Side-chain swaps in a minibinder against a RidA family protein

An exposed methionine marks one end of an otherwise largely polar, charged site on the target, a RidA family protein from Chloroflexota. An 89-residue minibinder lays two helices across this site. All structures and binding effects described here are computed predictions, not laboratory measurements.

Target sequence: MKYEKYSTNTTWEELAGFSRAVKVNNTVYTSGTTVTEIDLKNGITSVKAQSLRCLEIIESALKSFNATKEDIIYTRIYIDDDNDWEQAAMSHKSFFGNLCPANTLVKAGIIGDGLKVEIEAIAVIGD

Starting binder: GLSYAELVELEKETIEEQEEETADLLAALRKLRRQINASTDEEEKAALQAEFAAVADEEMAIDRGYTLKLNEIQDLELAVMRAMNEALQ

In silico complex, binder last:
Amino acid sequence: MKYEKYSTNTTWEELAGFSRAVKVNNTVYTSGTTVTEIDLKNGITSVKAQSLRCLEIIESALKSFNATKEDIIYTRIYIDDDNDWEQAAMSHKSFFGNLCPANTLVKAGIIGDGLKVEIEAIAVIGD
Amino acid sequence: GLSYAELVELEKETIEEQEEETADLLAALRKLRRQINASTDEEEKAALQAEFAAVADEEMAIDRGYTLKLNEIQDLELAVMRAMNEALQ
Repeated sequence: MKYEKYSTNTTWEELAGFSRAVKVNNTVYTSGTTVTEIDLKNGITSVKAQSLRCLEIIESALKSFNATKEDIIYTRIYIDDDNDWEQAAMSHKSFFGNLCPANTLVKAGIIGDGLKVEIEAIAVIGD
Repeated sequence: GLSYAELVELEKETIEEQEEETADLLAALRKLRRQINASTDEEEKAALQAEFAAVADEEMAIDRGYTLKLNEIQDLELAVMRAMNEALQ
């Protein structure tokens, strides 16, 4: 069994004892991902902007495992306000097009001021 | 302005264009992954991984442009759909 970790070396990863993503055999699990405080200050504030940025951060983590968004088979999207569900769902469609991974979309409180979206993903790397 | 049906068709065409524009890069990434997996030389593997990352960045940049365009089309779809529903009330 091959177990690999990807870290962005944030204080939170060390403090809370987690990785940005881990790979076991051909399966990659990402941690829940939000935009950063810098992203918010740079105007990445809407549900669509935050969704895209979260997915780009996830793609960057997948890159470290030689995986792409084509390998994503499952996403879970947490939204802070259930009135945002259409924007979150359509942002997911915009990013994935016809790839159509399995998805869970759920309302949940998101830790942090201004954070509207948190996303996690599972990827399976084909041979 | 475009009708809801025309916007849905534009969305489909935009996704198809994205697939066409990224197809060669995605094929290159799959080939690089196979080469990385087959390599037993750490320096060769590191070079292939760096190339994978560079090609992935190029592919992601193209994808970002299309995703932003699709977001705009979707906003128009919702606006037209809501206007149609209000007119039918």

Target residues are always labelled as such, and all others belong to the binder. Each variant is made from and compared with the reference, the best design so far.

1. Swapping isoleucine 36 to proline and alanine 56 to arginine makes predicted binding far weaker. Ile36 only grazes target Asn66, and Ala56 rests against target Lys63. The variant cannot be placed reliably on the target. Proline may disrupt the first helix, and arginine may crowd and repel the lysine.

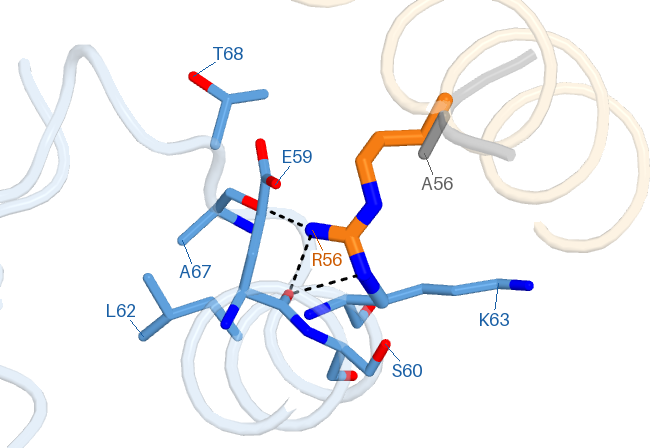
Alanine 56 to arginine near target Glu59, Lys63 and Thr68, with the old side chain gray, the new one orange and target residues blue. These views use one predicted model apiece and draw its polar contacts as dashes; only those that persist from model to model count as bonds in the text.

2. With glutamine 74 to asparagine, computed binding is essentially unchanged. The shorter amide keeps a hydrogen bond to target Ser94 but loses those to target Lys48 and the target Met90 backbone. It now touches target Lys93, which also gains a salt bridge from Glu77. Gains may offset losses, and the swap is not kept.

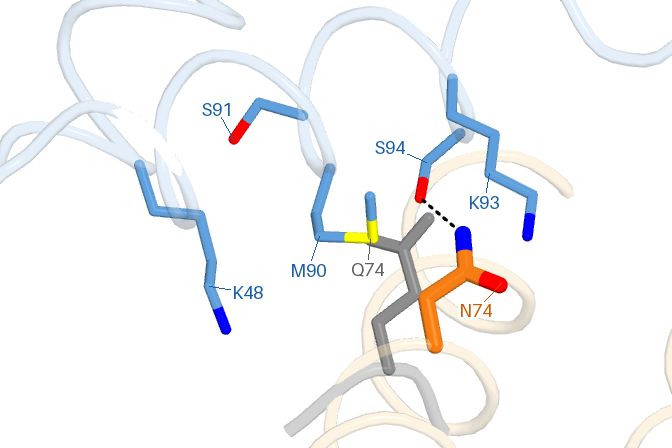
Glutamine 74 to asparagine near target Lys48, Met90, Lys93 and Ser94.

3. The variant with leucine 26 to isoleucine and leucine 70 to glutamate underperforms in silico. The two positions still touch target Glu70 and target Ser94, respectively, while Ala53 loses contact with target Lys63 and Leu68 with target Leu52. This lost packing may outweigh new hydrogen bonds to the target backbone, though neither swap can be singled out.

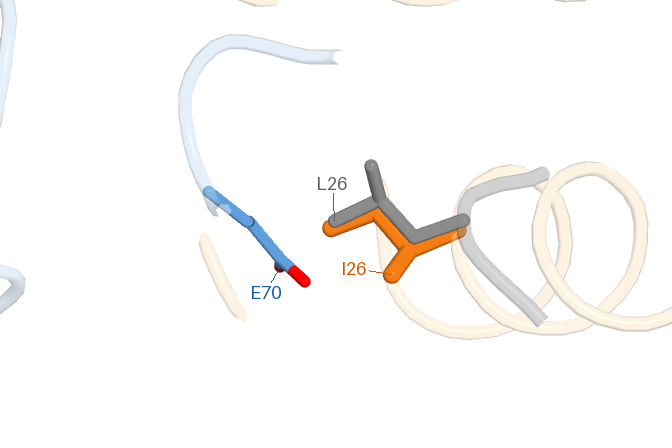
Leucine 26 to isoleucine beside target Glu70.

4. On swapping phenylalanine 52 to tryptophan and leucine 78 to glutamate, the modelled interface improves. The larger ring still covers target Lys63, Asn66 and Ala67 and extends to target Thr68. Glu78 stays against target Met90 and adds a hydrogen bond to target Gln87. Elsewhere, Arg33 and Gln49 gain hydrogen bonds, while some nearby packing is lost. Either swap could account for the gain, and both enter the reference.

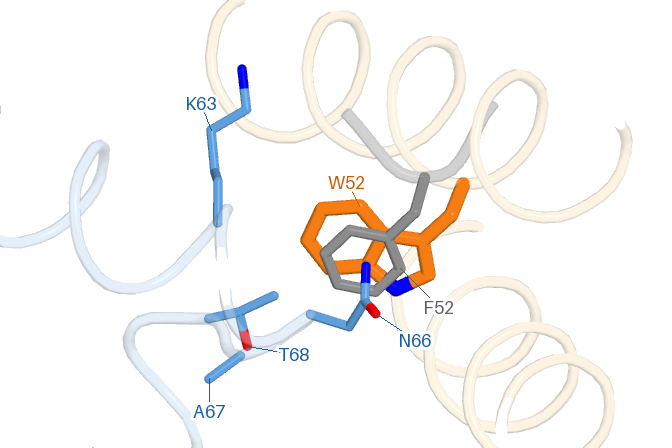
Phenylalanine 52 to tryptophan near target Lys63, Asn66, Ala67 and Thr68.

5. With arginine 33 to lysine, computed binding goes down. Arg33 forms a salt bridge with target Asp71 and hydrogen bonds to the backbone of target Asn66 and Gly126. Lysine keeps the packing and the bond to target Gly126 but loses the other polar links. Positive charge alone seems insufficient, probably because arginine's broad guanidinium group can serve several acceptors at once.

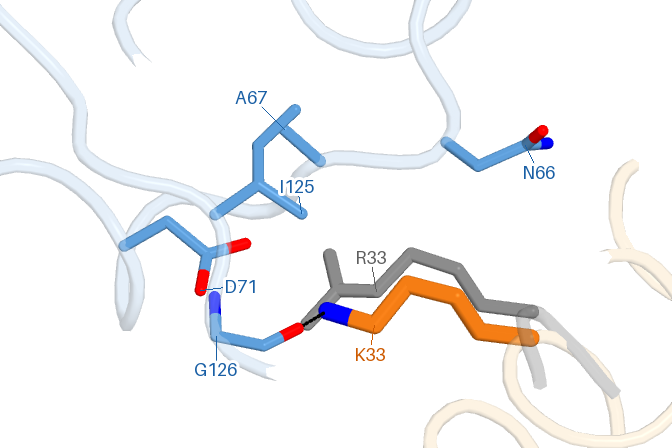
Arginine 33 to lysine near target Asn66, Asp71 and Gly126.

6. A variant carrying leucine 29 to valine and glutamine 49 to tryptophan is expected to be a much weaker binder. Leu29 lightly brushes target Thr68, and Gln49 hydrogen bonds to target Asn66. No dependable binding arrangement emerges for the variant. Replacing the amide with a bulky ring could be responsible, as could valine's poorer fit in a helix.

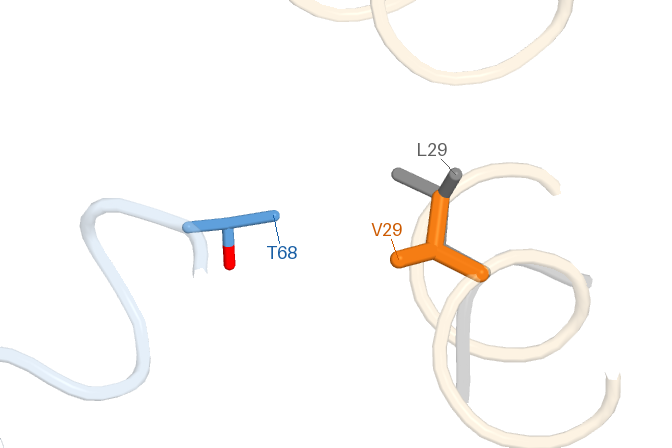
Leucine 29 to valine beside target Thr68, with the variant overlaid on the reference pose.

7. Combining arginine 33 to lysine with arginine 64 to leucine leaves predicted binding weaker. Lys33 again misses target Asp71, and position 64 trades a salt bridge with target Glu56 for nonpolar contact with target Leu52. The lysine is unfavorable by itself, so all that follows for the leucine is that it does not make up the loss.

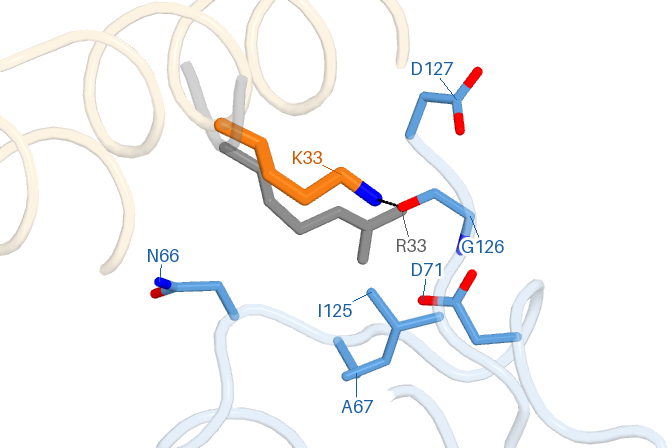
Arginine 33 to lysine near target Asp71, Ile125, Gly126 and Asp127.

8. Swapping glutamate 59 to glutamine leaves computed binding about level. Neither side chain holds a steady contact with the target in this setting, so removing the charge plausibly has little to act on. The reference keeps its glutamate.

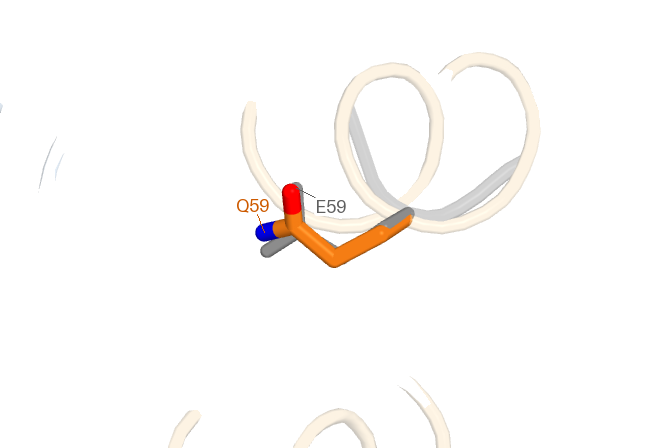
Glutamate 59 to glutamine, with no target residue near enough to draw.

9. After a swap of glutamate 11 to leucine, the modelled interface deteriorates sharply. Glu11 only skims target Lys93, and leucine finds no steady partner. Ile15 also loses contact with target Gly97, and Gln74 its hydrogen bond to target Lys48. Longer-range charge attraction may matter, but the local contacts do not explain so large a drop.

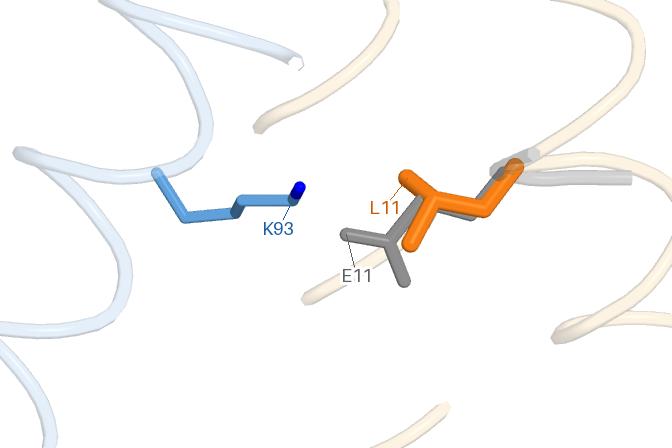
Glutamate 11 to leucine beside target Lys93.

10. With arginine 33 to valine, predicted binding is far weaker. The binder's placement becomes uncertain. A short nonpolar side chain can neither pair with target Asp71 nor donate hydrogen bonds to the neighboring loops, which suggests that Arg33 anchors this end of the interface.

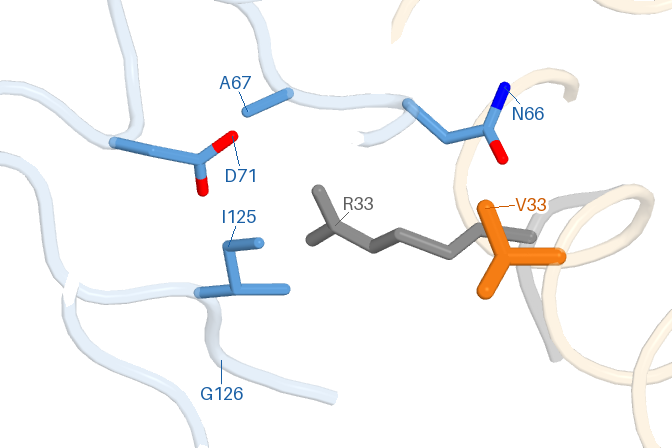
Arginine 33 to valine near target Asn66, Asp71 and Gly126, overlaid on the reference pose.

11. The pairing of arginine 33 to valine with leucine 70 to histidine greatly underperforms in silico. Again no well-defined complex emerges. The valine is enough to produce this result, so the effect of histidine where Leu70 meets target Ser94 cannot be judged.

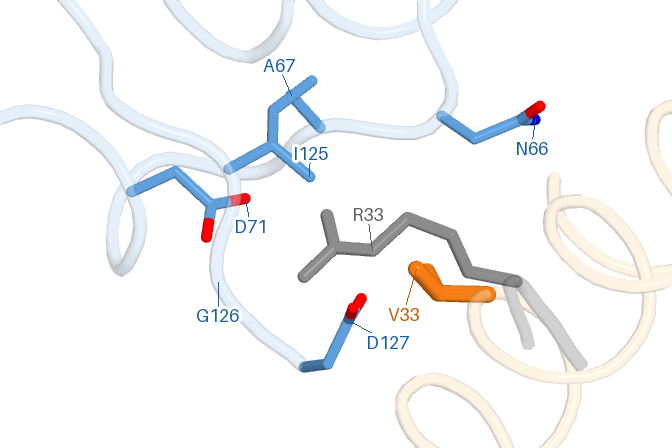
Arginine 33 to valine near target Asp71, Ile125 and Asp127, overlaid on the reference pose.

12. Swapping threonine 67 to tyrosine and glutamine 74 to alanine sends computed binding down. Tyrosine retains contact with target Ser94 and Phe95, reaches target Leu52 and bonds to the target Lys48 backbone. Alanine still touches target Met90 but gives up all of glutamine's hydrogen bonds. That loss may dominate, or the large ring may fit poorly despite its added contacts.

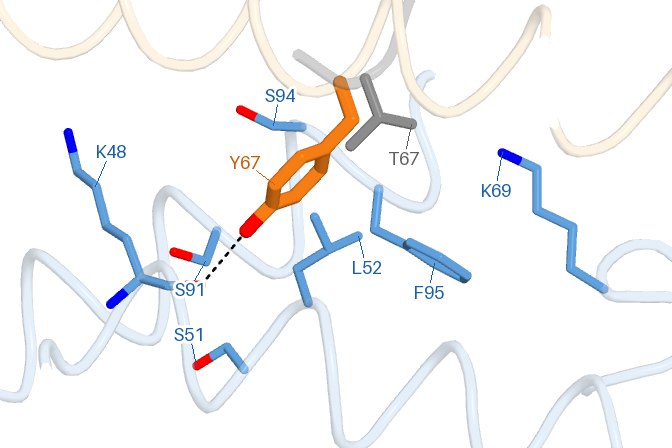
Threonine 67 to tyrosine near target Lys48, Leu52, Ser94 and Phe95.

13. The variant with leucine 26 to tyrosine and leucine 70 to valine outperforms the reference in silico. Tyr26 lies against target Glu70 and Val70 against target Ser94, as the leucines do. Thr67 gains a hydrogen bond to the target Ser94 backbone, Gln74 loses its bond to that serine, and Glu59 now sits near target Glu59. A broader ring and a smaller aliphatic group may reseat the helices, though the contacts give no clear cause. Both swaps are carried forward.

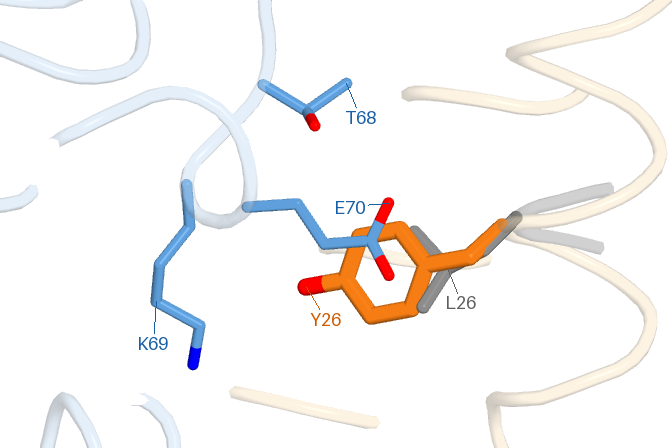
Leucine 26 to tyrosine near target Thr68, Lys69 and Glu70.

14. When glutamate 59 to glutamine is applied to this reference, computed binding goes up. The neutral amide replaces a close approach of negative charges with a hydrogen bond to target Glu59. Leu29 also settles against target Thr68, although Glu11 loses a salt bridge to target Lys93. Unlike in variant 8, there appears to be a repulsion to relieve. The swap joins the reference.

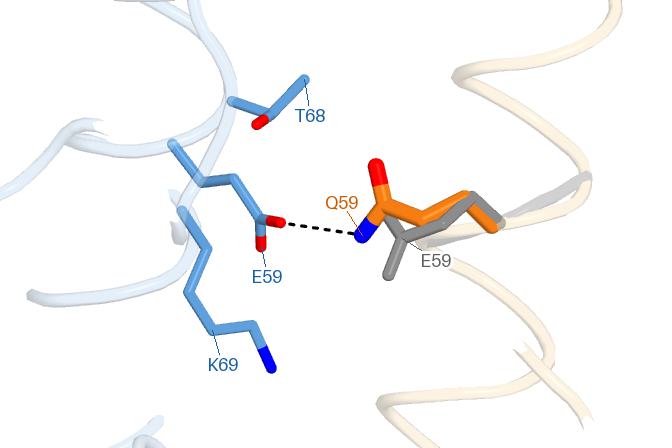
Glutamate 59 to glutamine near target Glu59, Thr68 and Lys69.

15. With tyrosine 26 to proline and arginine 30 to tyrosine, the design is expected to be a far weaker binder. Both original residues engage target Glu70, Tyr26 by packing and Arg30 through a salt bridge. The variant has no trustworthy docked position, plausibly because proline distorts the helix while the complementary charge disappears.

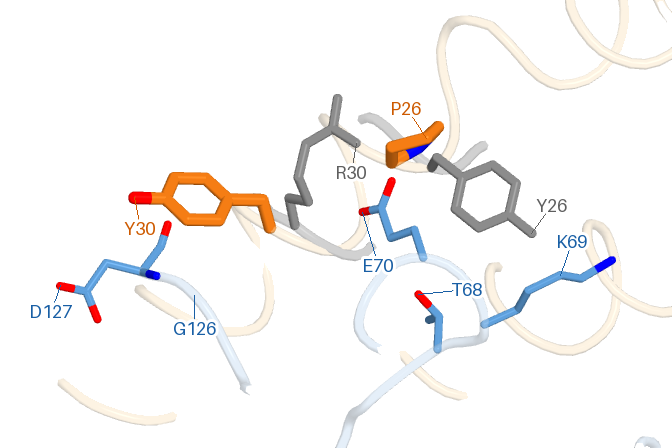
Tyrosine 26 to proline and arginine 30 to tyrosine near target Thr68, Glu70 and Asp127, overlaid on the reference pose.

16. Swapping tyrosine 26 to leucine and arginine 33 to asparagine makes the modelled interface deteriorate severely. Leu26 scarcely reaches target Glu70. Asn33 bonds to target Asn66 but loses target Asp71, Ile125 and Gly126. The earlier swaps at position 33 point to the missing arginine, although the leucine may contribute.

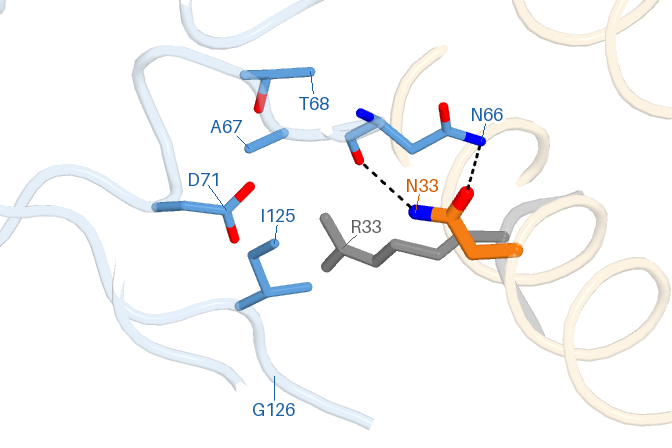
Arginine 33 to asparagine near target Asn66, Asp71, Ile125 and Gly126.

17. For alanine 56 to leucine together with glutamine 74 to histidine, predicted binding is much weaker. Whereas alanine only brushes target Lys63, leucine presses against it and target Thr68. Leu29 and Trp52 both lose that threonine, which suggests crowding. His74 keeps its bond to the target Met90 backbone but lacks the one to target Lys48, and Gln59 no longer bonds to target Glu59. Either swap may be responsible.

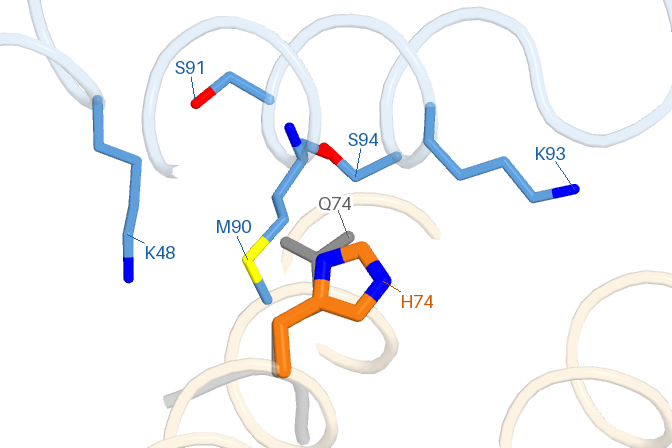
Glutamine 74 to histidine near target Lys48, Met90 and Lys93.

The best design overall is variant 14, with a confidently modelled interface and far stronger predicted binding than the start. It carries leucine 26 to tyrosine, phenylalanine 52 to tryptophan, glutamate 59 to glutamine, leucine 70 to valine and leucine 78 to glutamate.

Final binder: GLSYAELVELEKETIEEQEEETADLYAALRKLRRQINASTDEEEKAALQAEWAAVADEQMAIDRGYTLKVNEIQDLEEAVMRAMNEALQ

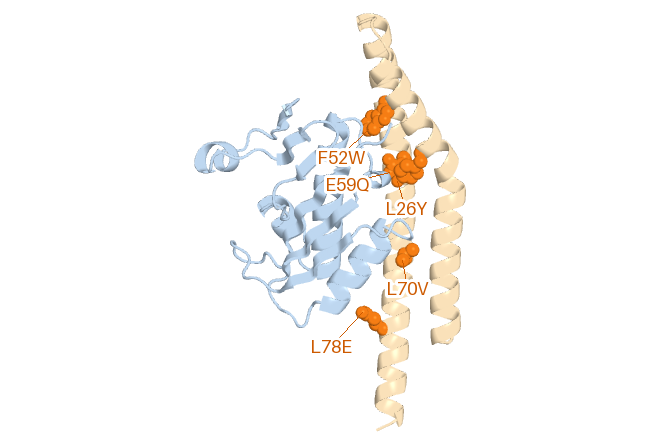
The final complex, with the target pale blue, the binder pale orange and side chains that differ from the start as orange spheres.

The predictions most clearly favor arginine at position 33, linking target Asp71 to the adjacent loop backbones. They also favor a neutral amide at 59 when it approaches target Glu59 and, for unclear reasons, glutamate over leucine at 11. Tryptophan at 52 with glutamate at 78, and tyrosine at 26 with valine at 70, are supported only as pairs.

The favored interface also matches charges, with Arg30 and Arg64 facing target Glu70 and Glu56, and Asp57, Asp63 and Asp75 facing target Lys63, Lys69 and Lys48. It retains a hydrogen-bonding amide at 74. The predictions argue against shortening Arg33 and, on the weaker evidence of paired swaps, against proline in the first helix or bulky side chains at 49 and 56.